# Reading a nanobody interface on a DUF86 domain-containing protein

The target is a DUF86 domain-containing protein from Campylobacterales, and the binder is a nanobody; residues in both are numbered sequentially along the chain shown.

Target sequence: MSRVIELFLFDVLVAICKIEKTISDFDNSNDLKHNYLAWDSVIREFEIIGEAAKHLLDADILEKDKREIVNFRNVLVHEYFGIDEDEVYEIGKYKLQALKQTIISKIRCIENNLKLELIEDFLEENNYLHFIKIELENLK

Starting nanobody: QVQLQESGGGLVQPGGSLRLSCAASGDIDSISAVGWYRQSPGKQRELVATIISDKIPLHVYSVKGRFTISRENAKNAWYLQMNSLKPEDTGVYYCHAVIDVDDESWGQGTQVTVSS

A model of the two together, with the target as the first chain:
Amino acid sequence: MSRVIELFLFDVLVAICKIEKTISDFDNSNDLKHNYLAWDSVIREFEIIGEAAKHLLDADILEKDKREIVNFRNVLVHEYFGIDEDEVYEIGKYKLQALKQTIISKIRCIENNLKLELIEDFLEENNYLHFIKIELENLK
Amino acid sequence: QVQLQESGGGLVQPGGSLRLSCAASGDIDSISAVGWYRQSPGKQRELVATIISDKIPLHVYSVKGRFTISRENAKNAWYLQMNSLKPEDTGVYYCHAVIDVDDESWGQGTQVTVSS
């Protein structure tokens, strides 16, 4: 089965929302890193963002100034044990918002029938996460 | 393909400074990050510093802010400024480039010796 490229927009959005939600429970990078479930979850979501964003860049849906998040994912894969928790926290807390708004803008430009179909598909997969449900409903 | 060439190593007294250089050639635009590793005698190679997208120094494993990684875009070169050097900083320093999730490149290494 082939995937439509627009699915990657939703993959990025959901992953950003999960990072935002997870990081919101922590006041500093050290506390985040010392919660291994939260830390591992944030790292995994950055990997998802990097993979999905790479597809979007290759398809010219995202512009090249968004390549930095893919480069960050590549470093996470290669140099995980040397990762500076301050940088992970900084990026997750403060630097994803611009990407999030770009992704939302791109989603709003999808042809309406396809957009609604994708929203319903992602709602079916994620409706047990109230904060994700709200984000997806707001895109309608 | 990316090729890396280090320079700037040498012998220095404790408290001294060195600047290592890494010159890159080949497919420079494919580089995600450039960093430095070191290998002390009898030990495994360890990360010292990396810079992502030539803009974001990621302090993933460094020696207490005595070292600073930087990039000079016009020359396709990366630098490691090493200040307040200590004997335990002695080792072979390798330039390392991350290309993609399964692709990387290494320089040949340059010896740094800090000796009283």

The structures and the outcomes below are all computed, judged from how a model rates each interface, and none has been measured.

## CDR2 and CDR3 over the target's helices

The first design combined three swaps, I52W and L58V in CDR2 and E104S in CDR3. Together they were a predicted loss for binding, so the starting nanobody stayed the template. I52 had packed on the target's N71, F72 and V75; W52 kept those and also reached E68, E87 and I91. V58 held D84 but let go of E87, and S104 lost E104's hydrogen bond to H78. The binder's K55 also lost its salt bridge with E68. The larger aromatic surface evidently did not make up for the rest, though the prediction cannot say which swap was costly.

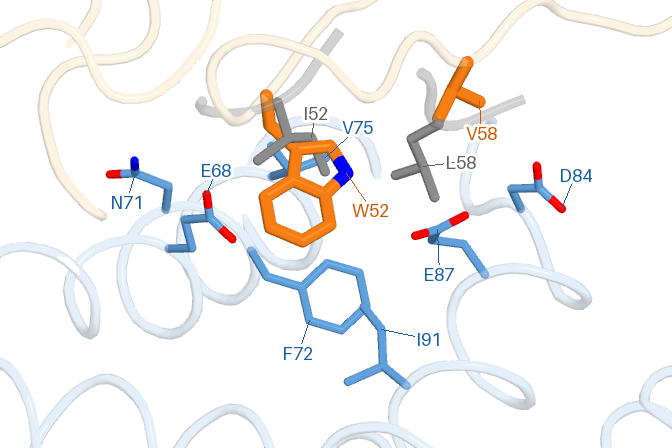
I52W and L58V near the target's E68, N71, F72, V75, D84, E87 and I91, with the old side chains gray, the new ones orange and the target's residues blue. Here and below, any dashes link polar atoms that lie close in one sampled model; the text counts only contacts that most of the models share.

Next came P57L in CDR2 with V98I and E104S in CDR3, made on the starting nanobody. Predicted affinity for the target: improved, and this design became the template. P57 had only grazed the target's E87, and L57 did little more, brushing D84 and E87. V98 had packed on N74 and H78; I98 kept both and added V75 and E79. S104 again gave up the hydrogen bond to H78, and K55 its salt bridge with E68. Isoleucine's extra carbon probably helped by covering more of the nonpolar surface at V75, but the three swaps were not separated.

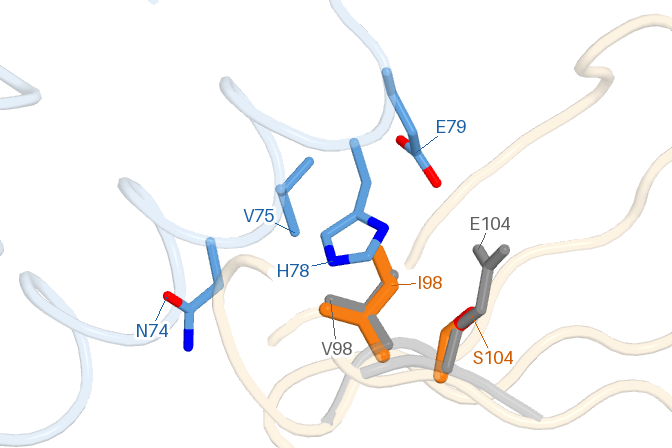
V98I and E104S near the target's N74, V75, H78 and E79.

I52W then returned as a single swap. After it, the binder was predicted to bind about as before, and the template was kept unchanged. W52 stayed on the target's N71, F72 and V75 and added E68 and I91. Elsewhere, the binder's L58 lost its packing on E87, and its K64 lost a salt bridge with D84. The new aromatic contacts and these losses may have roughly cancelled.

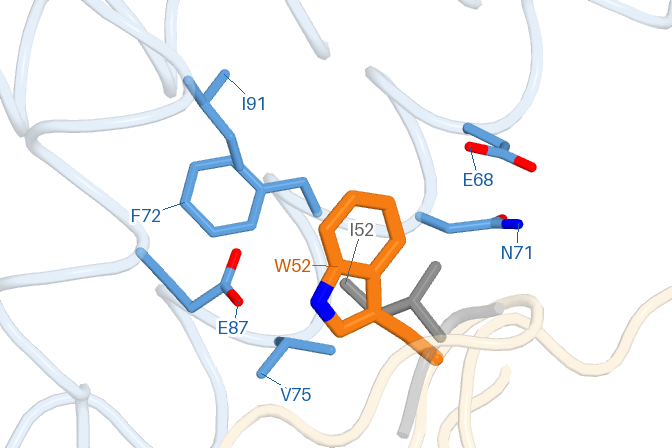
I52W near the target's E68, N71, F72, V75, E87 and I91.

L58V was also tried alone. The predicted affinity of this variant, set against the template, came out ahead, and V58 was carried forward. L58 had packed on two acidic residues of the target, D84 and E87. The shorter V58 sat on G82 and I83 instead, while the binder's D100 gained a salt bridge with R73. A small nonpolar side chain plausibly suits glycine and isoleucine better than a pair of acids. The gain came despite the loss of K64's salt bridge with D84.

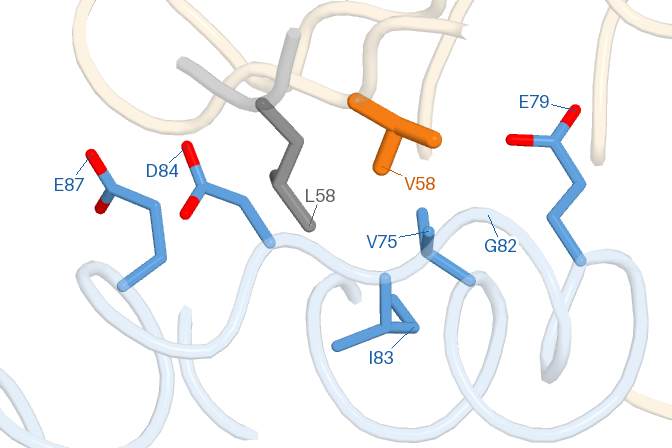
L58V near the target's V75, E79, G82, I83, D84 and E87.

## CDR3 beside N74 and H78, with CDR2 at E68

Four swaps followed together: S53A in CDR2, and H96Y, I98T and D100E in CDR3. They were a large predicted loss for binding, and the template stood. Before the change, S53 hydrogen-bonded to the target's E68, H96 grazed H78 and E79, and I98 packed on N74, V75, H78 and E79. D100 made salt bridges with K54 and R73, and its backbone hydrogen-bonded to H78. The variant settled into no dependable docked arrangement, so its new contacts cannot be read. Threonine is more polar than isoleucine and may suit V75 less well, but any of the four could have contributed.

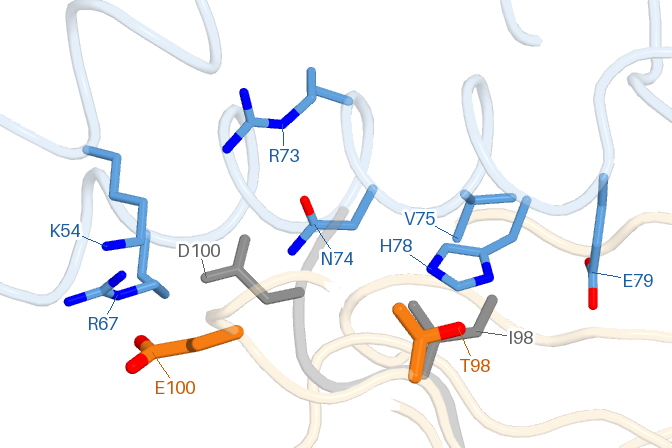
I98T and D100E, with the variant laid onto the earlier design's pose, near the target's K54, R67, R73, N74, V75, H78 and E79.

The next design joined I52W in CDR2 to D102E, D103H and S104N in CDR3. Predicted affinity for the target: improved, and all four swaps entered the template. W52 now hydrogen-bonded to both the backbone and the side chain of the target's E68 while packing on E68, N71, F72 and I91. N104 packed on H78, which S104 had only grazed; E102 and H103 stayed at the margin of H78, as the aspartates had. L57, unchanged itself, now packed on F72 and V75 and paired backbone to backbone with D84. Tryptophan can both hydrogen-bond and pack, which may suit a site where E68 lies near nonpolar neighbors. Since I52W alone had come out even, its companions or the shifted L57 may matter too.

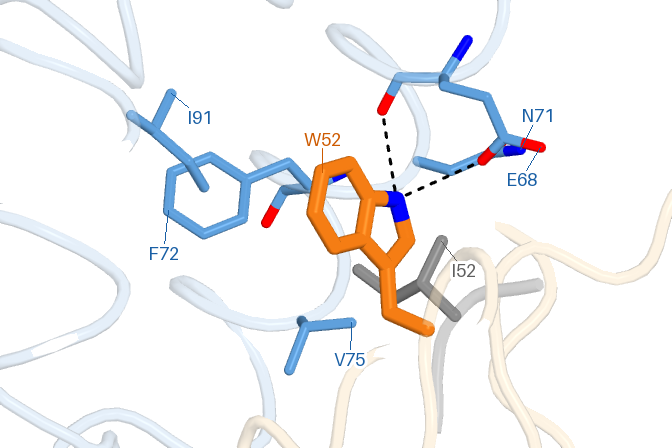
I52W near the target's E68, N71, F72, V75 and I91.

## The CDR2 edge along D84, E87 and I91

K55Y, L57F and H59R in CDR2 were combined with I98V in CDR3. After these swaps, the binder was predicted to bind much more loosely, and the template did not change. L57 had packed on the target's F72, V75 and E87; F57 only brushed E87 and lost the backbone pairing with D84. Y55 gave up K55's packing on E87, though it also removed a positive charge close to the target's K95. V98 no longer reached V75 or E79, R59 merely grazed G82 as H59 had, and W52 lost both hydrogen bonds to E68. Phenylalanine's ring may be too bulky for leucine's place, but the swaps were not tested apart.

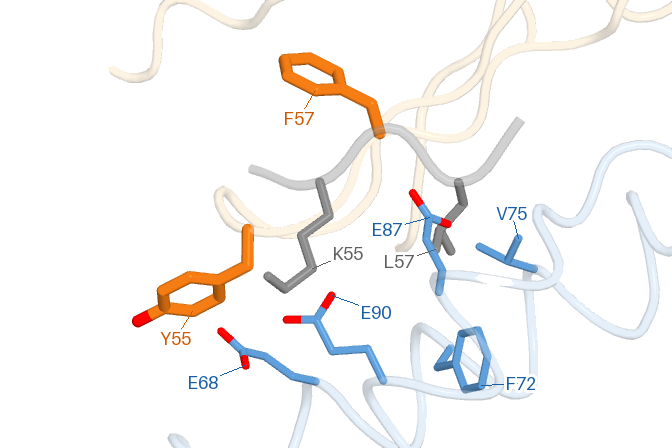
K55Y and L57F near the target's E68, F72, V75, E87 and E90.

Another group of four put T50N, I56F and L57I in CDR2 with N104Q in CDR3. The predicted affinity of this variant, set against the template, came out far behind, and none of it was kept. T50's hydrogen bond to the target's E79 disappeared, leaving N50 in light contact with V75 and E79. F56 moved onto E87 and I91, where I56 had only skimmed D84 and E87. I57 was left grazing E87, Q104 still packed on H78, and W52 again lost its hydrogen bonds to E68. Isoleucine is as nonpolar as leucine, so side-chain shape may matter at position 57.

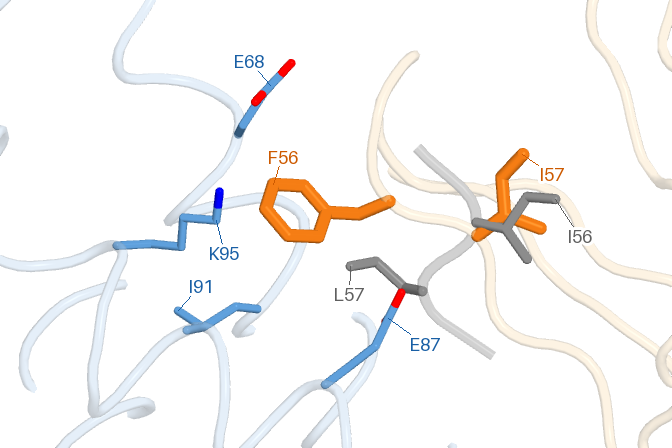
I56F and L57I, with the old binder laid onto the new pose, near the target's E68, E87, I91 and K95.

## CDR3 and CDR1 along N71 to H78

I98M, I99K, D100Q and E102I changed four CDR3 positions at once. This was a large predicted loss for binding, and the template remained. I98 had packed on the target's N74, V75, H78 and E79, while E102 only grazed H78. The backbones of I99 and D100 had hydrogen-bonded to N74 and H78. No trustworthy docked pose emerged, so the contacts cannot assign blame. Methionine is more flexible than isoleucine and may hold the V75 patch less firmly.

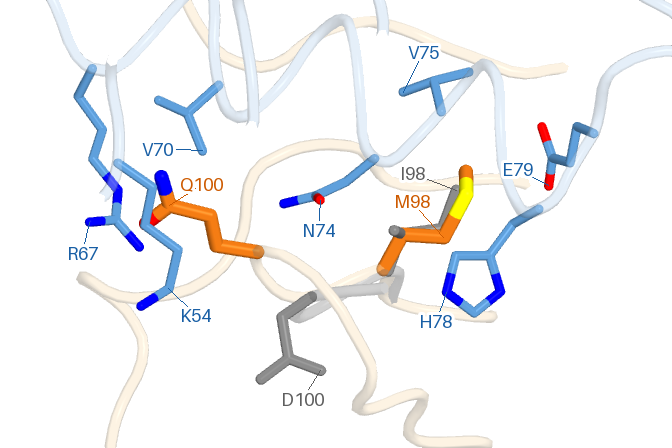
I98M and D100Q, with the variant laid onto the earlier design's pose, near the target's K54, R67, V70, N74, V75, H78 and E79.

S32R in CDR1 was then made with E102S and N104Y in CDR3. Predicted affinity for the target: much worsened, with the template left as it was. S32 had packed on and hydrogen-bonded to the target's N71 and N74; N104 had packed on H78, and E102 had touched it lightly. The model again gave no reliable placement for the variant. Arginine is far larger than serine and may not fit between the two asparagines, though the other swaps could also have contributed.

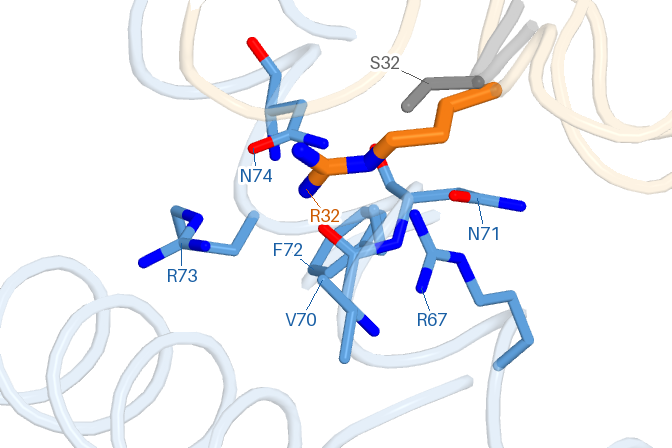
S32R, with the variant laid onto the earlier design's pose, near the target's R67, V70, N71, F72, R73 and N74.

S32A was next joined to W52I, L57R and V58I in CDR2. After these swaps, the binder was predicted to bind much more loosely, and the template was retained. A32 still packed on the target's N71 but lost N74 and both hydrogen bonds. I52 packed on N71, F72 and V75, without W52's contacts to E68 and I91. R57 only skimmed E87, and I58 left G82 and I83 for D84 and E87. Arginine's charge seems a poor substitute for leucine's nonpolar contact with F72 and V75, even with acids nearby, although this group does not isolate it.

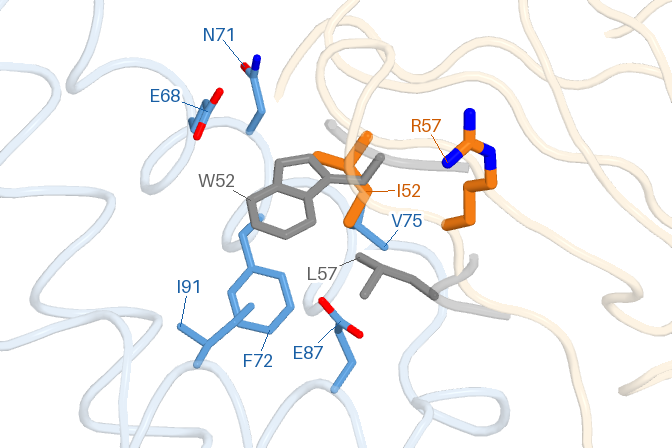
W52I and L57R near the target's E68, N71, F72, V75, E87 and I91.

V101W was a single CDR3 swap. The predicted affinity of this variant, set against the template, came out far behind, so V101 stayed. V101 had packed on the target's R73 and V77, with its backbone hydrogen-bonded to H78. W101 kept R73 but lost V77, and its backbone hydrogen bond moved to N74. Tryptophan is probably too large for the space valine filled.

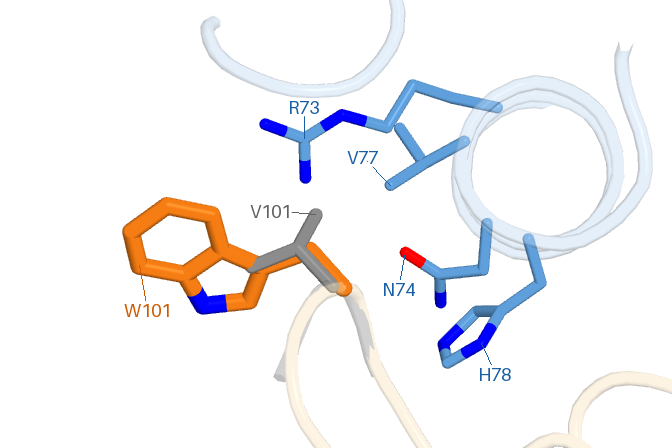
V101W near the target's R73, N74, V77 and H78.

## Positions 56 to 58, with their CDR3 neighbors

V58I in CDR2 came with I98V and H103D in CDR3. Together they were a predicted loss for binding, and the template held. I58 kept the target's G82 and I83 and added E79, while D103 grazed H78 just as H103 had. V98 kept N74 and H78 but dropped V75 and E79. The binder's H96 gained a hydrogen bond to E79. The smaller side chain at 98 probably cost useful packing, though the swaps were not separated.

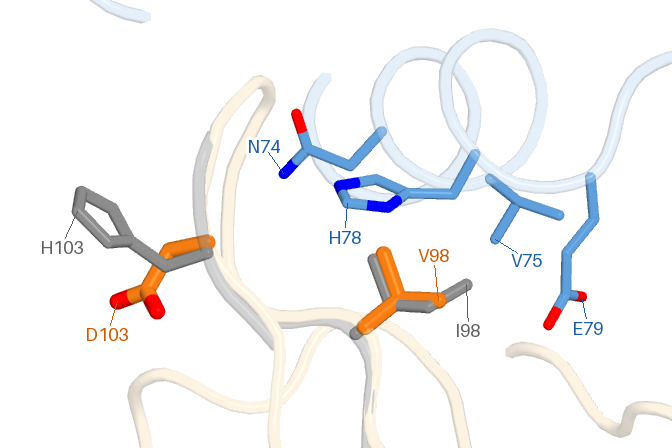
I98V and H103D near the target's N74, V75, H78 and E79.

L57E was tested alone. Predicted affinity for the target: much worsened, and L57 was kept. E57 made no lasting contact with the target, losing F72, V75, E87 and the backbone pairing with D84. W52's hydrogen bonds to E68 went too, as did Y37's to E79. A negative side chain would be expected to be repelled by D84 and E87.

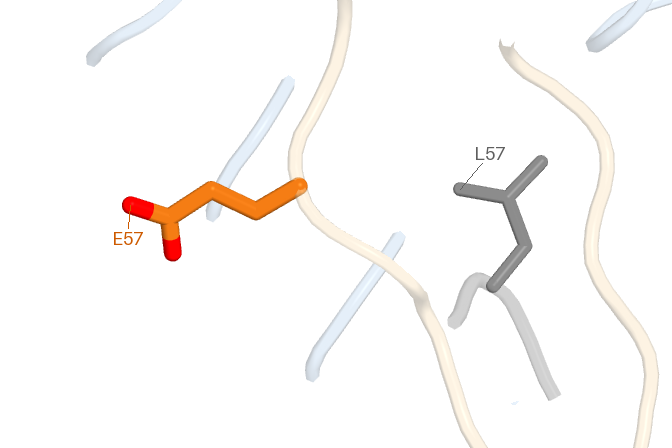
L57E, with the old binder laid onto the new pose and no target residue close enough to be drawn.

L57A and V58N were then combined with D100A in CDR3. After these swaps, the binder was predicted to bind much more loosely, and the template was not replaced. The contacts at stake were L57's with the target's F72, V75, E87 and D84, V58's with G82 and I83, and the D100 backbone's with H78. The variant had no well-defined docked position to compare. Alanine may simply be too small to cover F72 and V75, but its share of the loss is unknown.

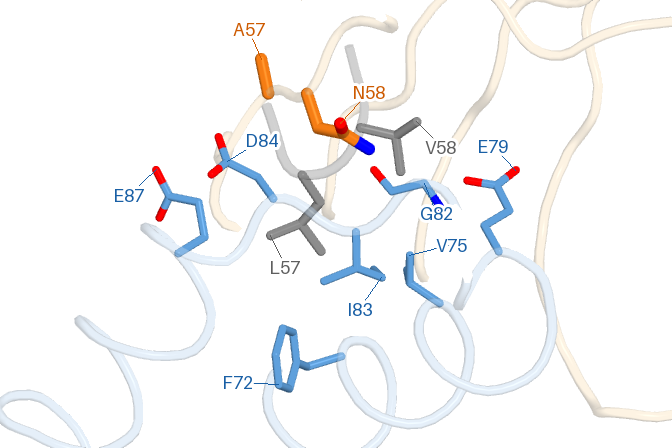
L57A and V58N, with the variant laid onto the earlier design's pose, near the target's F72, V75, E79, G82, I83, D84 and E87.

I56K was a single swap beside the same acids. The predicted affinity of this variant, set against the template, came out far behind, and I56 remained. I56 had only grazed the target's D84 and E87, yet K56 held no stable contact at all, despite its opposite charge. W52 lost its hydrogen bonds to E68, and L57 lost F72. The damage may therefore be indirect, through these neighbors.

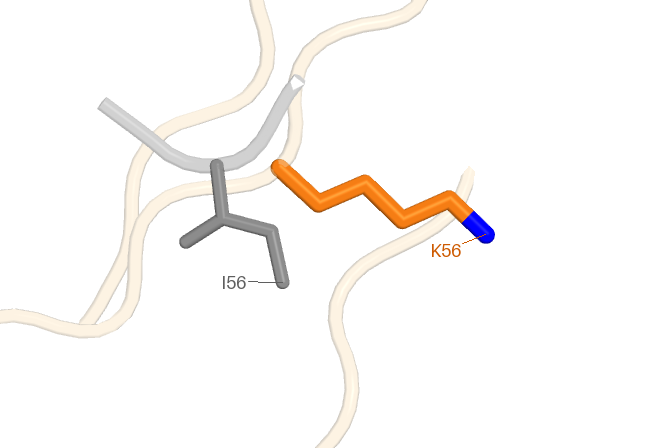
I56K, with no target residue close enough to be drawn.

W52I, L57P and V58L, which restored the starting residues at three CDR2 positions, were made with H103D in CDR3. This was a large predicted loss for binding, and the template was unchanged. I52 lost W52's contacts with the target's E68 and I91, P57 touched nothing steadily, and L58 moved from G82 and I83 to E87. D103 stayed at the edge of H78. K55 regained a salt bridge with E68, but that did not rescue the design. Proline restricts the backbone, which may be why the pairing with D84 vanished.

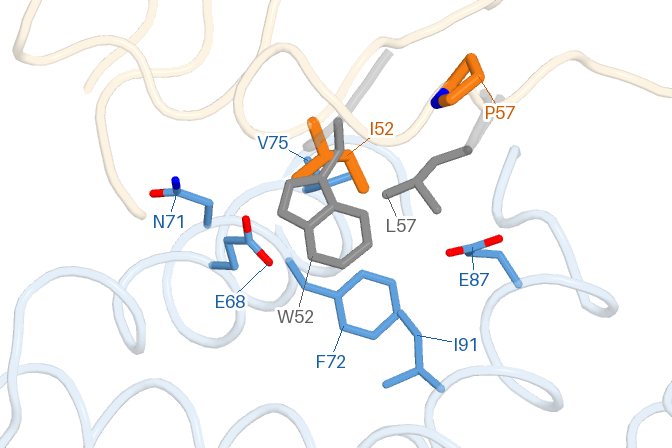
W52I and L57P near the target's E68, N71, F72, V75, E87 and I91.

I56M kept position 56 nonpolar. Predicted affinity for the target: much worsened, and the swap was dropped. M56 lost I56's light touch on the target's D84 and E87, while W52 gained packing on V75. These small changes do not explain so large a predicted loss.

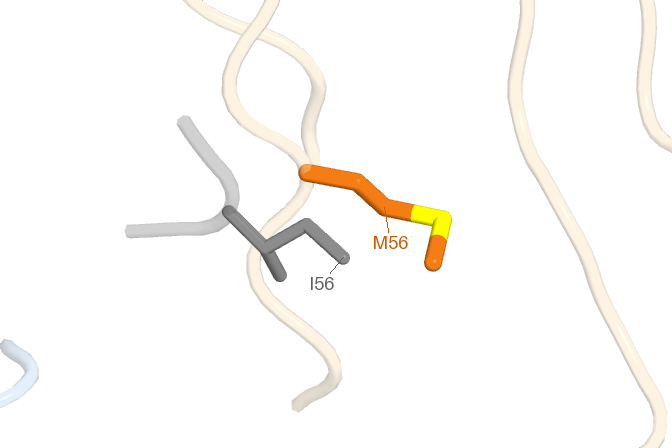
I56M, with no target residue close enough to be drawn.

## The resulting interface

The best design overall was the one that brought in W52, E102, H103 and N104, on top of the earlier L57, V58 and I98. It was predicted to bind far better than the starting nanobody.

Final nanobody: QVQLQESGGGLVQPGGSLRLSCAASGDIDSISAVGWYRQSPGKQRELVATIWSDKILVHVYSVKGRFTISRENAKNAWYLQMNSLKPEDTGVYYCHAIIDVEHNSWGQGTQVTVSS

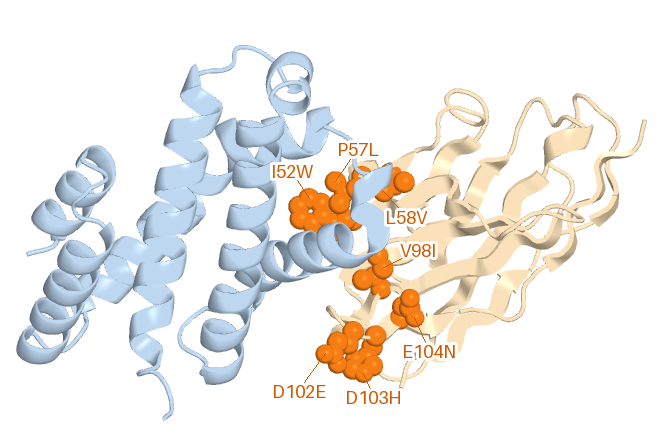
The whole final complex, with the target pale blue, the binder pale orange and the side chains that differ from the start shown as orange spheres.

## What this target wants from a binder

The predictions favor a nonpolar CDR2 surface with a few well-placed polar contacts. Position 57 favors leucine, over the target's F72 and V75 and beside D84. Every replacement tried there fared much worse, although only glutamate was tested alone. Position 58 favors valine, near G82 and I83; its advantage over leucine was isolated. Tryptophan at 52 looks useful for joining E68 to F72 and I91, but its benefit appeared only alongside other swaps.

In CDR3, isoleucine at 98 suits the patch around V75, though it was never tested alone. Valine at 101 fits beside R73 and V77, where tryptophan alone was strongly disfavored. Serine at CDR1 position 32 is well matched to N71 and N74, with the caution that its replacements always came in groups. Asparagine at 104 packs on H78, but its separate value is unknown.

The predictions advise against an acid at 57, near D84 and E87, and against assuming that a positive charge near those acids will help: lysine at 56 did not. Isoleucine at 56 is worth keeping even though it barely meets the target, because both single replacements were strongly disfavored.